Designing a nanobody against the toxin RelE

A leucine in a surface loop, flanked by a proline and a lysine, is the landmark of this site on RelE, an addiction module toxin from the Parcubacteria group. Beside it lie strands bearing both hydrophobic and basic side chains. All structures here are models, and every verdict on binding is a computed prediction, not a measurement.

Target sequence: MSFQLFYTQQSRKDLAGFDKKQVIQILNKLEFFINQRSPLKYAKPLTGPLKGLFRFRIGDFRAIFHKNTNNKITILTILTIKQRKDLY

Starting nanobody: EVQLVESGGGLVQPGGSLRLSCAASGFTFSDHMMSWVRQAPGKGLEWVSYIYRDGSITNYADSVKGRFTISRDNSKNTLYLQMNSLRAEDTASYYCARTSIERESYDVWGQGTLVTVSS

The two are predicted to dock like this:
């Protein structure tokens, strides 16, 4: 099973709002997750209004994503990336 | 002012079809994820479906999967729910809701439109 990352326009806008060290941290950790034997072990499935979506935690950051599997390829589409402090 | 107004509900026979519409105003519709939520008489709220801002990602409750289709037309600021093969258990008030991914919640609601599936 092959895993690939796709970033929505919103998630790219979110990344543009973080400093360069934070962006590198986020991108490196997401790449680390998808290169694992079972990437979804690192994700939390969401409930309620976002049922069927998932979340990675990267230090103080959370990446909300959609999972779609097609022909042995699983695409993880990053919908938004938020920092815990931005919830206040 | 932010508003969501549903329409298209009514009385329909089992096996029939209806198309619900939700007109959005007062905000940039294309920036927001949208959902349909329903409430059967005397019951709690049941999530039906959601659609991502550009229409590229959809999801459905198991109870409606294969029968209902959510869609949106961002040029008309309108959300749709095509309901096919309707059953008595689909009888409910159907609400359009604006969904915040960031807050993991619904932050704007319409007033609902009643769908009754009865012989």
């Amino acid at each position: 099973m092959s895993f690939q990352l796709f970033y929505t326009q919103q998630s790219r806008k979110d990344l543009a709002g973080f400093d360069k060290k934070q962006v590198i941290q986020i991108l490196n950790k997401l790449e680390f997750f998808i290169n694992q034997r079972s990437p979804l072990k690192y994700a939390k499935p969401l409930t309620g209004p976002l049922k069927g979506l998932f979340r990675f935690r990267i230090g103080d950051f959370r990446a909300i994503f959609h999972k779609n599997t097609n022909n042995k390829i699983t695409i993880l589409t990053i919908l938004t990336i938020k920092q815990r402090k931005d919830l206040y | 002012e932010v508003q969501l107004v549903e329409s298209g509900g009514g009385l329909v026979q089992p096996g029939g079809s209806l198309r619900l519409s939700c007109a959005a105003s007062g905000f940039t519709f294309s920036d927001h994820m949208m959902s349909w939520v329903r409430q059967a008489p005397g019951k709690g709220l049941e999530w039906v479906s959601y659609i991502y801002r550009d229409g590229s990602i959809t999801n459905y409750a198991d109870s409606v999967k294969g029968r209902f289709t959510i869609s949106r037309d961002n040029s008309k600021n309108t959300l749709y729910l095509q309901m096919n093969s309707l059953r008595a258990e689909d009888t409910a008030s159907y609400y359009c809701a604006r969904t915040s991914i960031e807050r993991e919640s619904y932050d704007v609601w319409g007033q609902g439109t009643l769908v009754t599936v009865s012989s």

Numbering runs sequentially along each chain, not by an antibody scheme. Mutations are always in the nanobody, and each mutant is built from and compared with the template, the best design so far.

At the start, the nanobody's Met33 (CDR1), Tyr50 (CDR2), Ile101 and Glu104 (both CDR3) surround that leucine, target Leu50. Other CDR2 residues reach target Thr8, Gln10, Lys51, His66 and Leu79.

Mutant 1. Tyr50Gln + Tyr52Phe + Arg53Gly + Ser105Gly is predicted to diminish binding sharply. In the template, Tyr50 hydrogen-bonds to the backbone of target Lys51, Tyr52 rests on target Thr8 and Leu79, and Arg53 bonds to target Gln10, while Ser105 in CDR3 only grazes the target. The mutant yields no reliable model of the complex. Disturbing three CDR2 contacts together is a plausible cause.

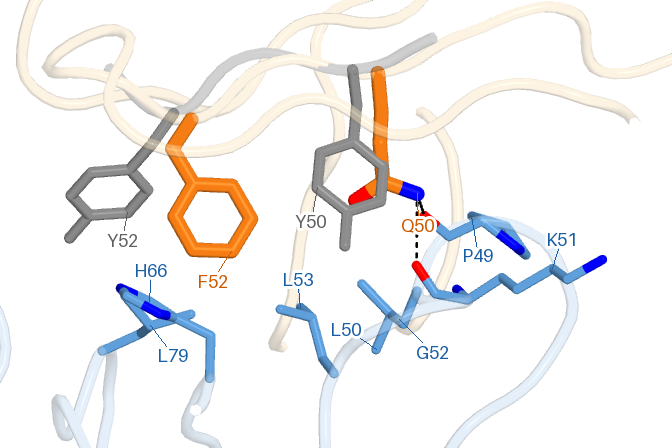
Tyr50Gln and Tyr52Phe near target Leu50, Lys51 and Leu79, with old side chains gray, new ones orange and target residues blue. The close-ups each come from a single predicted structure, whose polar contacts are dashed; only those that persist from model to model count as bonds in the text.

Mutant 2. Arg103Lys + Glu104Asp + Ser105Val + Tyr106Trp, all in CDR3, ranks lower. Asp104 still touches target Leu50 but loses the salt bridge that glutamate makes with target Arg55, perhaps because it is one carbon shorter. Trp106 sits against target Pro49 as tyrosine does, and positions 103 and 105 remain peripheral.

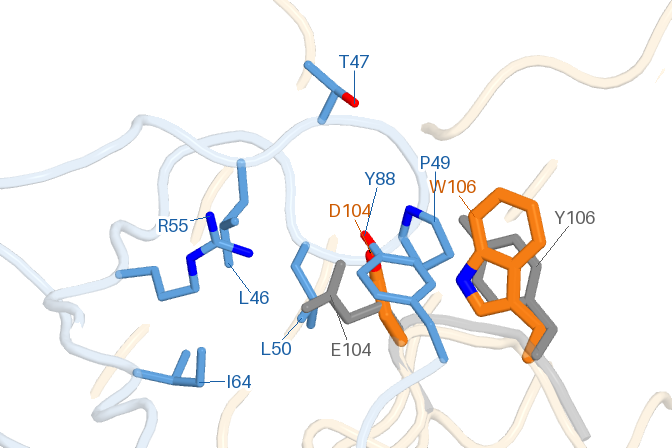
Glu104Asp and Tyr106Trp beside target Pro49, Leu50 and Arg55.

Mutant 3. Asn59Asp + Arg103Lys is predicted to be strongly deleterious. Asn59, in CDR2, hydrogen-bonds to the backbone of target Lys51, whereas Asp59 merely brushes target Gly52 and His66. The nanobody's Tyr50 also loses its hold on target Leu50 and Lys51. Aspartate lacks asparagine's side-chain hydrogen-bond donor, which could explain the damage; position 103 has little contact either way.

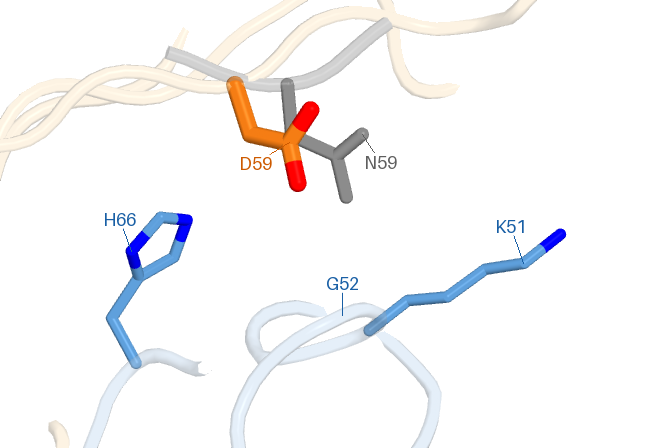
Asn59Asp near target Lys51, Gly52 and His66.

Mutant 4. Tyr50Gln + Tyr52Ser ranks far lower. Two CDR2 rings, one against target Leu50 and the other against target Thr8 and Leu79, give way to smaller polar groups, and the model finds no dependable placement. These replacements probably cover the hydrophobic surface poorly, although their separate effects are unknown.

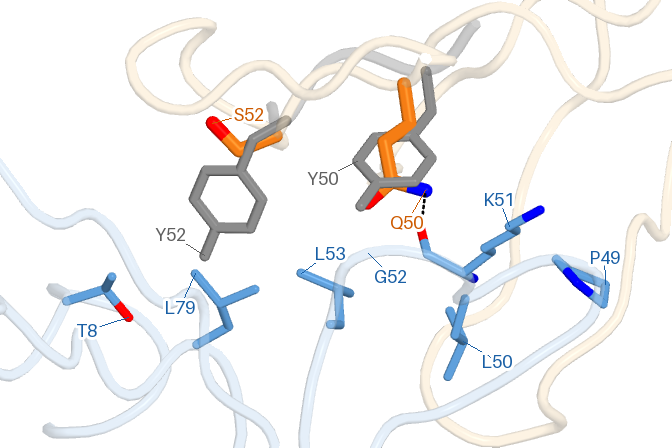
Tyr50Gln and Tyr52Ser with target Thr8, Leu50, Lys51 and Leu79.

Mutant 5. Glu102Gln + Ser105Lys is predicted to boost binding and becomes the template. Glu102, in CDR3, only skims target Lys82; Gln102 hydrogen-bonds to target Thr80 and, through its backbone, to Lys82. Lys105 stays at the fringe of target Pro49, and the nanobody's Arg53 loosens against target Gln10. The new bonds are the likelier source of the gain, though neither mutation is tested alone.

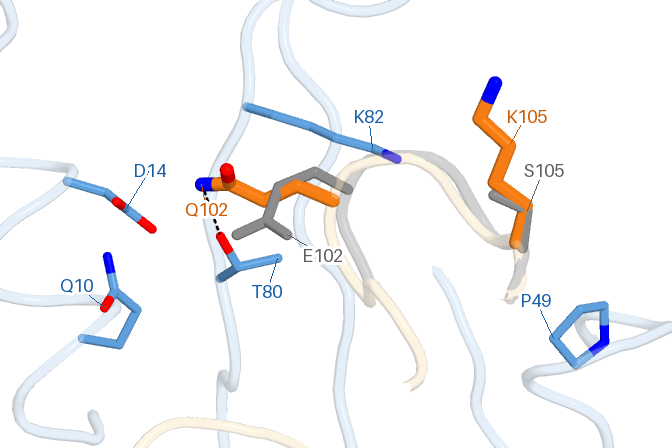
Glu102Gln and Ser105Lys with target Pro49, Thr80 and Lys82.

Mutant 6. Tyr50Trp + Ile101Phe is predicted to be deleterious. Trp50 keeps the bond to the target Lys51 backbone while shifting from target Leu50 to Leu53. Phe101 retains isoleucine's contacts with target Leu50 and Ile64 and adds Leu53, Thr80 and a backbone bond to Lys82. The nanobody's Tyr52 gains hydrogen bonds too. These richer contacts do not explain the decline.

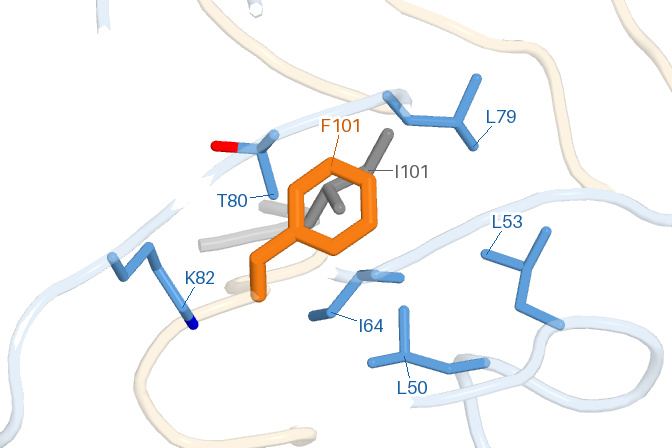
Ile101Phe among target Leu50, Leu53, Ile64 and Thr80.

Mutant 7. With Tyr50Phe + Arg53Lys + Ile57Arg + Gln102Trp, predicted binding falls steeply. No trustworthy complex emerges, so only the old contacts offer clues. Phenylalanine lacks the hydroxyl Tyr50 can offer target Lys51, arginine puts charge where Ile57 lies on target His66 and Leu79, and tryptophan replaces the amide near target Thr80. Any of these could contribute.

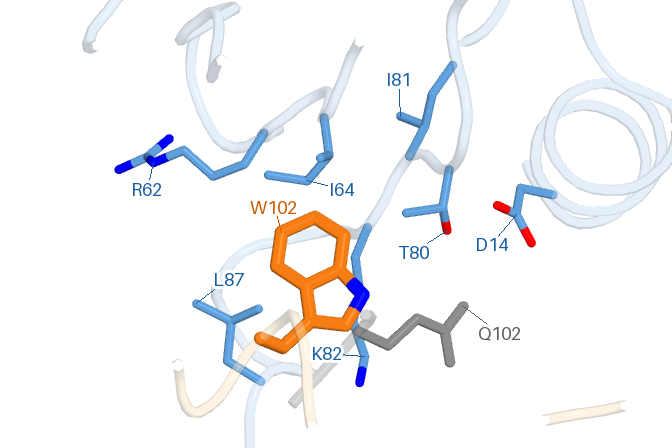
Gln102Trp near target Arg62, Ile64, Thr80 and Lys82.

Mutant 8. Met33Asn + Arg53His ranks much lower. Met33 lies against target Leu50 and Arg53 lightly touches target Gln10, but neither replacement keeps a stable contact. The nanobody's Tyr50 and Asn59 both lose their bonds to the target Lys51 backbone. Methionine's hydrophobic chain may help seat this whole loop in a way that short, polar asparagine cannot.

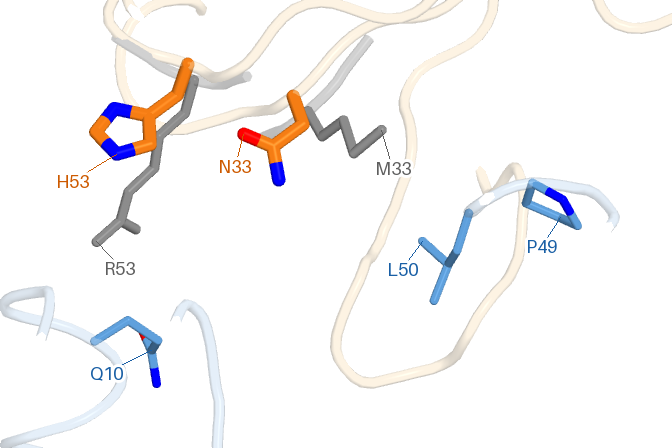
Met33Asn and Arg53His with target Gln10, Pro49 and Leu50.

Mutant 9. Tyr50Trp + Arg53Gln is predicted to be beneficial and is carried forward. Trp50 again bonds to the target Lys51 backbone and leans on target Leu53. Gln53 turns a glancing contact with target Gln10 into a close, hydrogen-bonded one, as two amides can. The nanobody's Tyr52 gains bonds to target Thr8 and the Leu79 backbone. Since Trp50 also appears in mutant 6, its value may depend on the accompanying mutation.

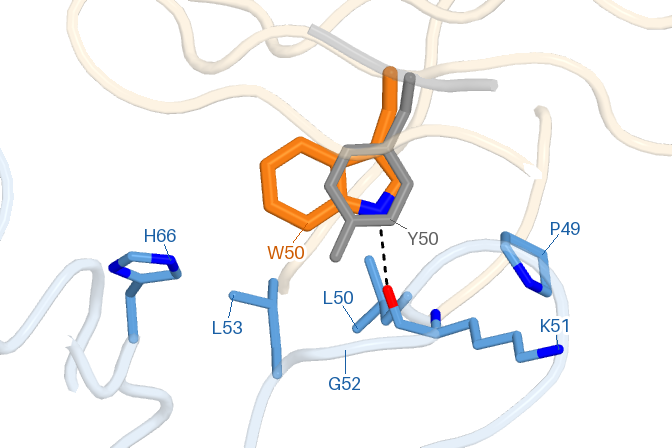
Tyr50Trp beside target Leu50, Lys51 and Leu53.

Mutant 10. Trp50Met + Ile101His is predicted to diminish binding greatly. Met50 loses the bond to target Lys51 and hardly reaches Leu53. His101 leaves target Leu50, Ile64 and Thr80 for Lys82, suggesting that a polar ring suits this largely hydrophobic patch poorly. The nanobody's bonds from Gln53 to target Gln10, and from Gln102 and Glu104 to target Lys82, also vanish.

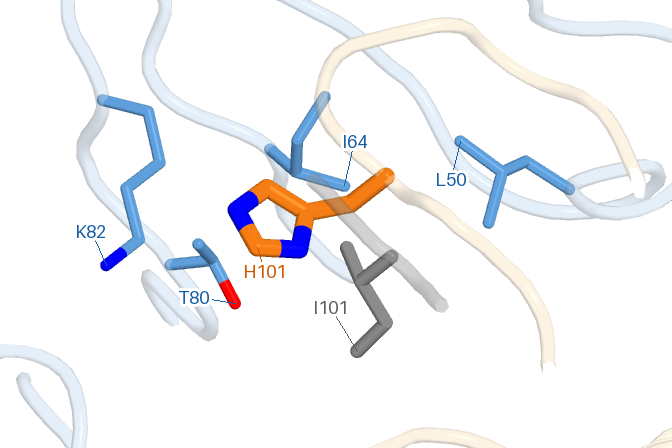
Ile101His with target Leu50, Ile64, Thr80 and Lys82.

Mutant 11. Gln102Glu + Lys105Ser is predicted to be neutral, so the template stays. Glu102 remains against target Lys82 without Gln102's backbone bond, and position 105 is still marginal. This reverses mutant 5 at no evident cost, so that pair's advantage seems to depend on the rest of the interface.

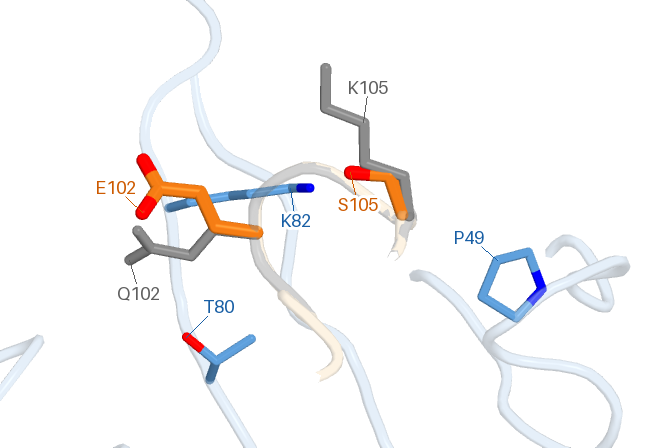
Gln102Glu and Lys105Ser near target Pro49, Thr80 and Lys82.

Mutant 12. Thr99Tyr + Tyr106Arg ranks far below the template. Both are CDR3 positions facing target Pro49, which Thr99 grazes and Tyr106 rests against. The mutant cannot be placed with confidence. A bulky ring at 99 may crowd the loop, while arginine at 106 gives up an aromatic face, a good partner for proline.

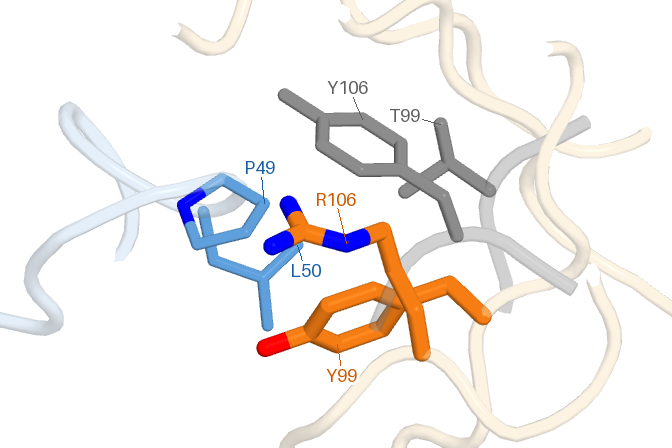
Thr99Tyr and Tyr106Arg next to target Pro49 and Leu50.

Mutant 13. Trp50Asp + Glu104Trp is predicted to be severely deleterious. No credible bound arrangement is found. The template's Trp50 covers target Leu53, and its Glu104 forms salt bridges with target Arg55 and Lys82. The mutant presumably has its chemistry backwards, with charge against a hydrophobic residue and a large ring among basic ones.

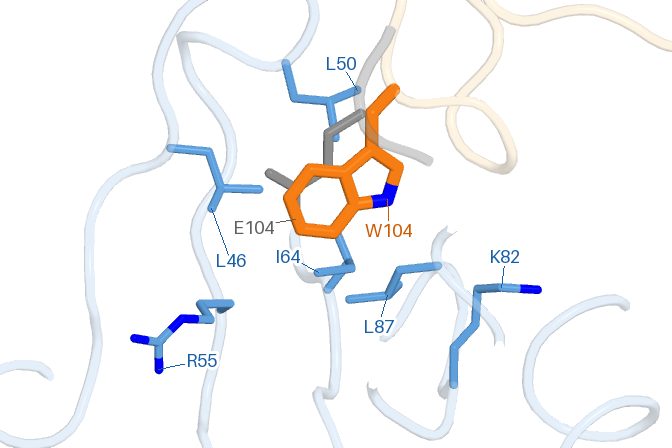
Glu104Trp near target Leu50, Arg55 and Lys82.

Mutant 14. Tyr52Ala + Arg103Gly is predicted to diminish binding. Tyr52 both covers and hydrogen-bonds to target Thr8 and Leu79; alanine scarcely reaches Leu79. The nanobody's Gln53 switches from target Gln10 to Thr80, and its Asp31 finds target Lys13, apparently without compensating. Position 103 has little contact to lose, so the missing tyrosine is the likelier cause.

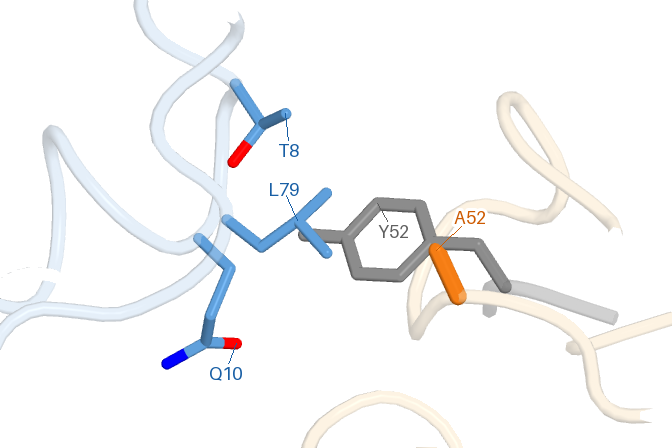
Tyr52Ala with target Thr8, Gln10 and Leu79.

Mutant 15. Trp50Tyr + Tyr52Phe + Ile101Phe + Gln102Asp ranks substantially lower. Tyr50 and Phe101 keep their predecessors' contacts. Phe52, lacking a hydroxyl, loses the bonds to target Thr8 and Leu79, and Asp102 slips away from target Lys82. Nanobody Gln53 and Asn59 lose their hydrogen bonds, and Glu104 its bridge to target Arg55. Hydrophobic contact largely survives, so the polar losses probably matter most.

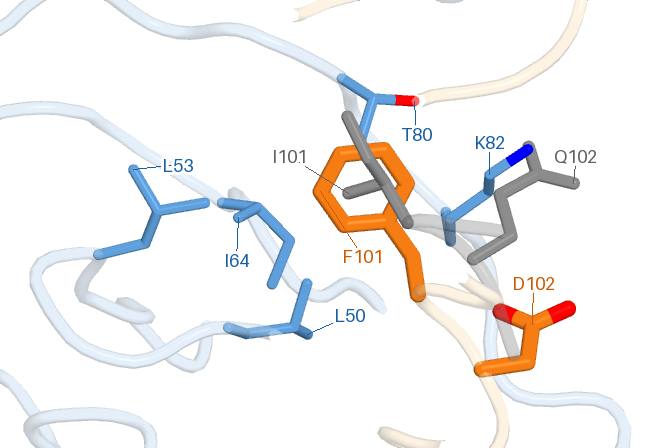
Ile101Phe and Gln102Asp among target Leu50, Ile64, Thr80 and Lys82.

Mutant 16. Predicted binding drops with Trp50Phe + Glu104Ser. Phe50 still meets target Leu53, but its side chain has no donor for the Lys51 backbone. Ser104 is too short to lie firmly on target Leu50 and cannot form salt bridges with Arg55 or Lys82. Either loss could account for the result.

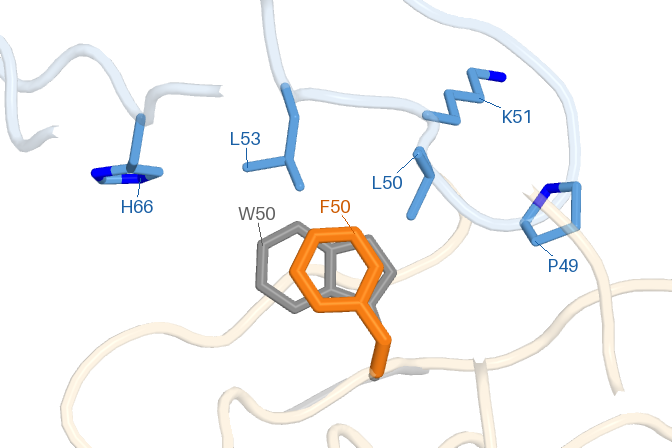
Trp50Phe beside target Leu50, Lys51 and Leu53.

Mutant 17. Ser56Gly + Ile57Phe + Ile101Phe + Arg103Glu ranks higher and takes over as the template. In CDR2, Phe57 spreads across target His66, Thr77 and Leu79, where isoleucine reaches only His66. Phe101 keeps isoleucine's partners, and neither Gly56 nor Glu103 makes a lasting contact. Nanobody Gln102 and Glu104 trade their bonds to target Lys82 for bonds to Gln83 and Arg62, and Thr99 settles onto target Pro49. Broader coverage and a reseated CDR3 may both help, but no mutation is isolated.

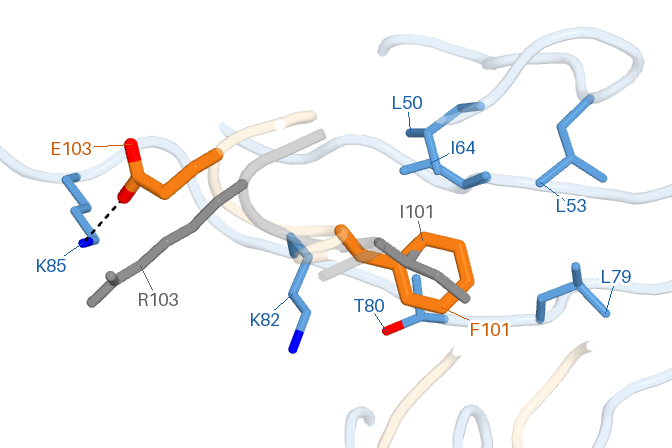
Ile101Phe and Arg103Glu with target Leu50, Ile64, Thr80 and Lys82.

Mutant 18. Gln53Asn + Phe57Ile + Gln102Glu + Glu103Arg is predicted to be deleterious. The shorter Asn53 loses the bond to target Gln10, and Ile57 gives up target Thr77 and Leu79. Gln102 bonds to target Arg62 and Gln83, whereas Glu102 ends up near the similarly charged target Asp86. That repulsion may make glutamate less tolerable here than in mutant 11. Position 103 stays out of contact.

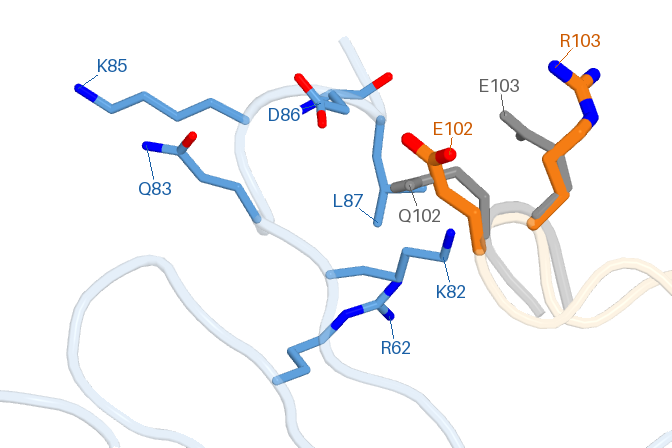
Gln102Glu and Glu103Arg near target Arg62, Gln83 and Asp86.

Mutant 19. Asn59Ala + Gln102Trp ranks lower. Ala59 cannot keep asparagine's bond to the target Lys51 backbone. Trp102 lies across target Arg62, Ile64, Thr80, Ile81 and Lys82, but glutamine's hydrogen bonds disappear, as does the salt bridge from nanobody Glu104 to target Arg62. The added surface seems not to repay the lost polar contacts.

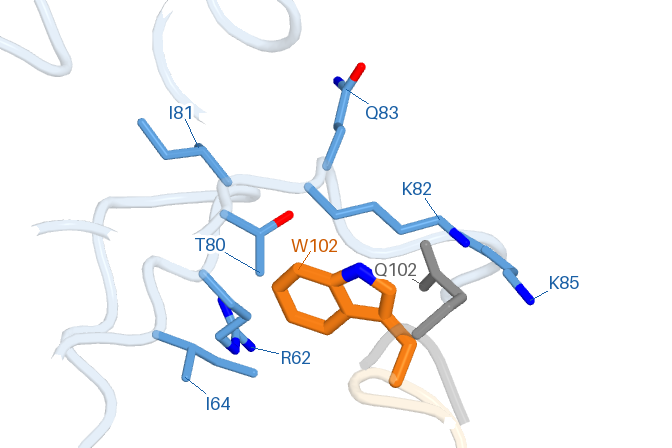
Gln102Trp among target Arg62, Ile64, Thr80 and Lys82.

The best design overall is mutant 17, which ranks far above the start and has a confidently modeled interface. It carries Tyr50Trp + Arg53Gln + Ser56Gly + Ile57Phe + Ile101Phe + Glu102Gln + Arg103Glu + Ser105Lys.

Final nanobody: EVQLVESGGGLVQPGGSLRLSCAASGFTFSDHMMSWVRQAPGKGLEWVSWIYQDGGFTNYADSVKGRFTISRDNSKNTLYLQMNSLRAEDTASYYCARTSFQEEKYDVWGQGTLVTVSS

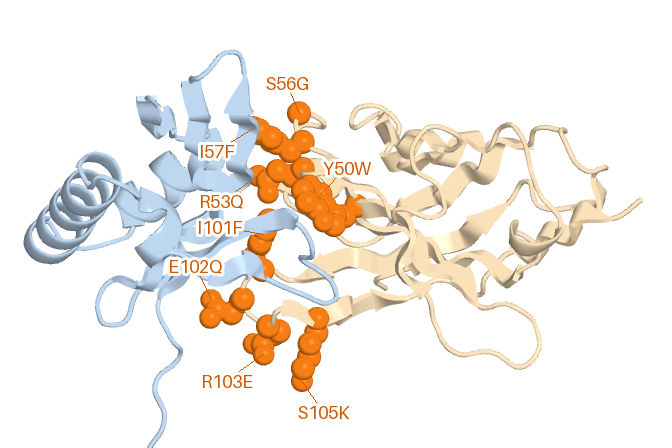
The final complex, with the target pale blue, the nanobody pale orange and side chains that differ from the start as orange spheres.

The predictions favor a binder that covers this target's hydrophobic surface while satisfying the polar groups around it. Target Leu50 and Ile64 call for nonpolar partners, supplied by nanobody Met33 and by phenylalanine or isoleucine at 101. Target Pro49 suits the ring of Tyr106, with the small Thr99 alongside. The target Lys51 backbone favors hydrogen-bonding partners: Asn59, and tryptophan or tyrosine at 50.

Across the strands, the favored nanobody residues are Tyr52, using ring and hydroxyl at target Thr8 and Leu79, and Phe57 over target His66, Thr77 and Leu79. Gln53 pairs with target Gln10, the full-length Glu104 reaches target Arg55 or Arg62, and neutral Gln102 suits the final CDR3 arrangement. Nanobody positions 56, 103 and 105 make little direct contact.

Because the mutations come in groups, these preferences remain inferences. The predictions argue against small polar residues at nanobody positions 33, 50 and 52, histidine at 101, bulk at 99, shortening the acid at 104, and giving up hydrogen bonds merely to gain contact area.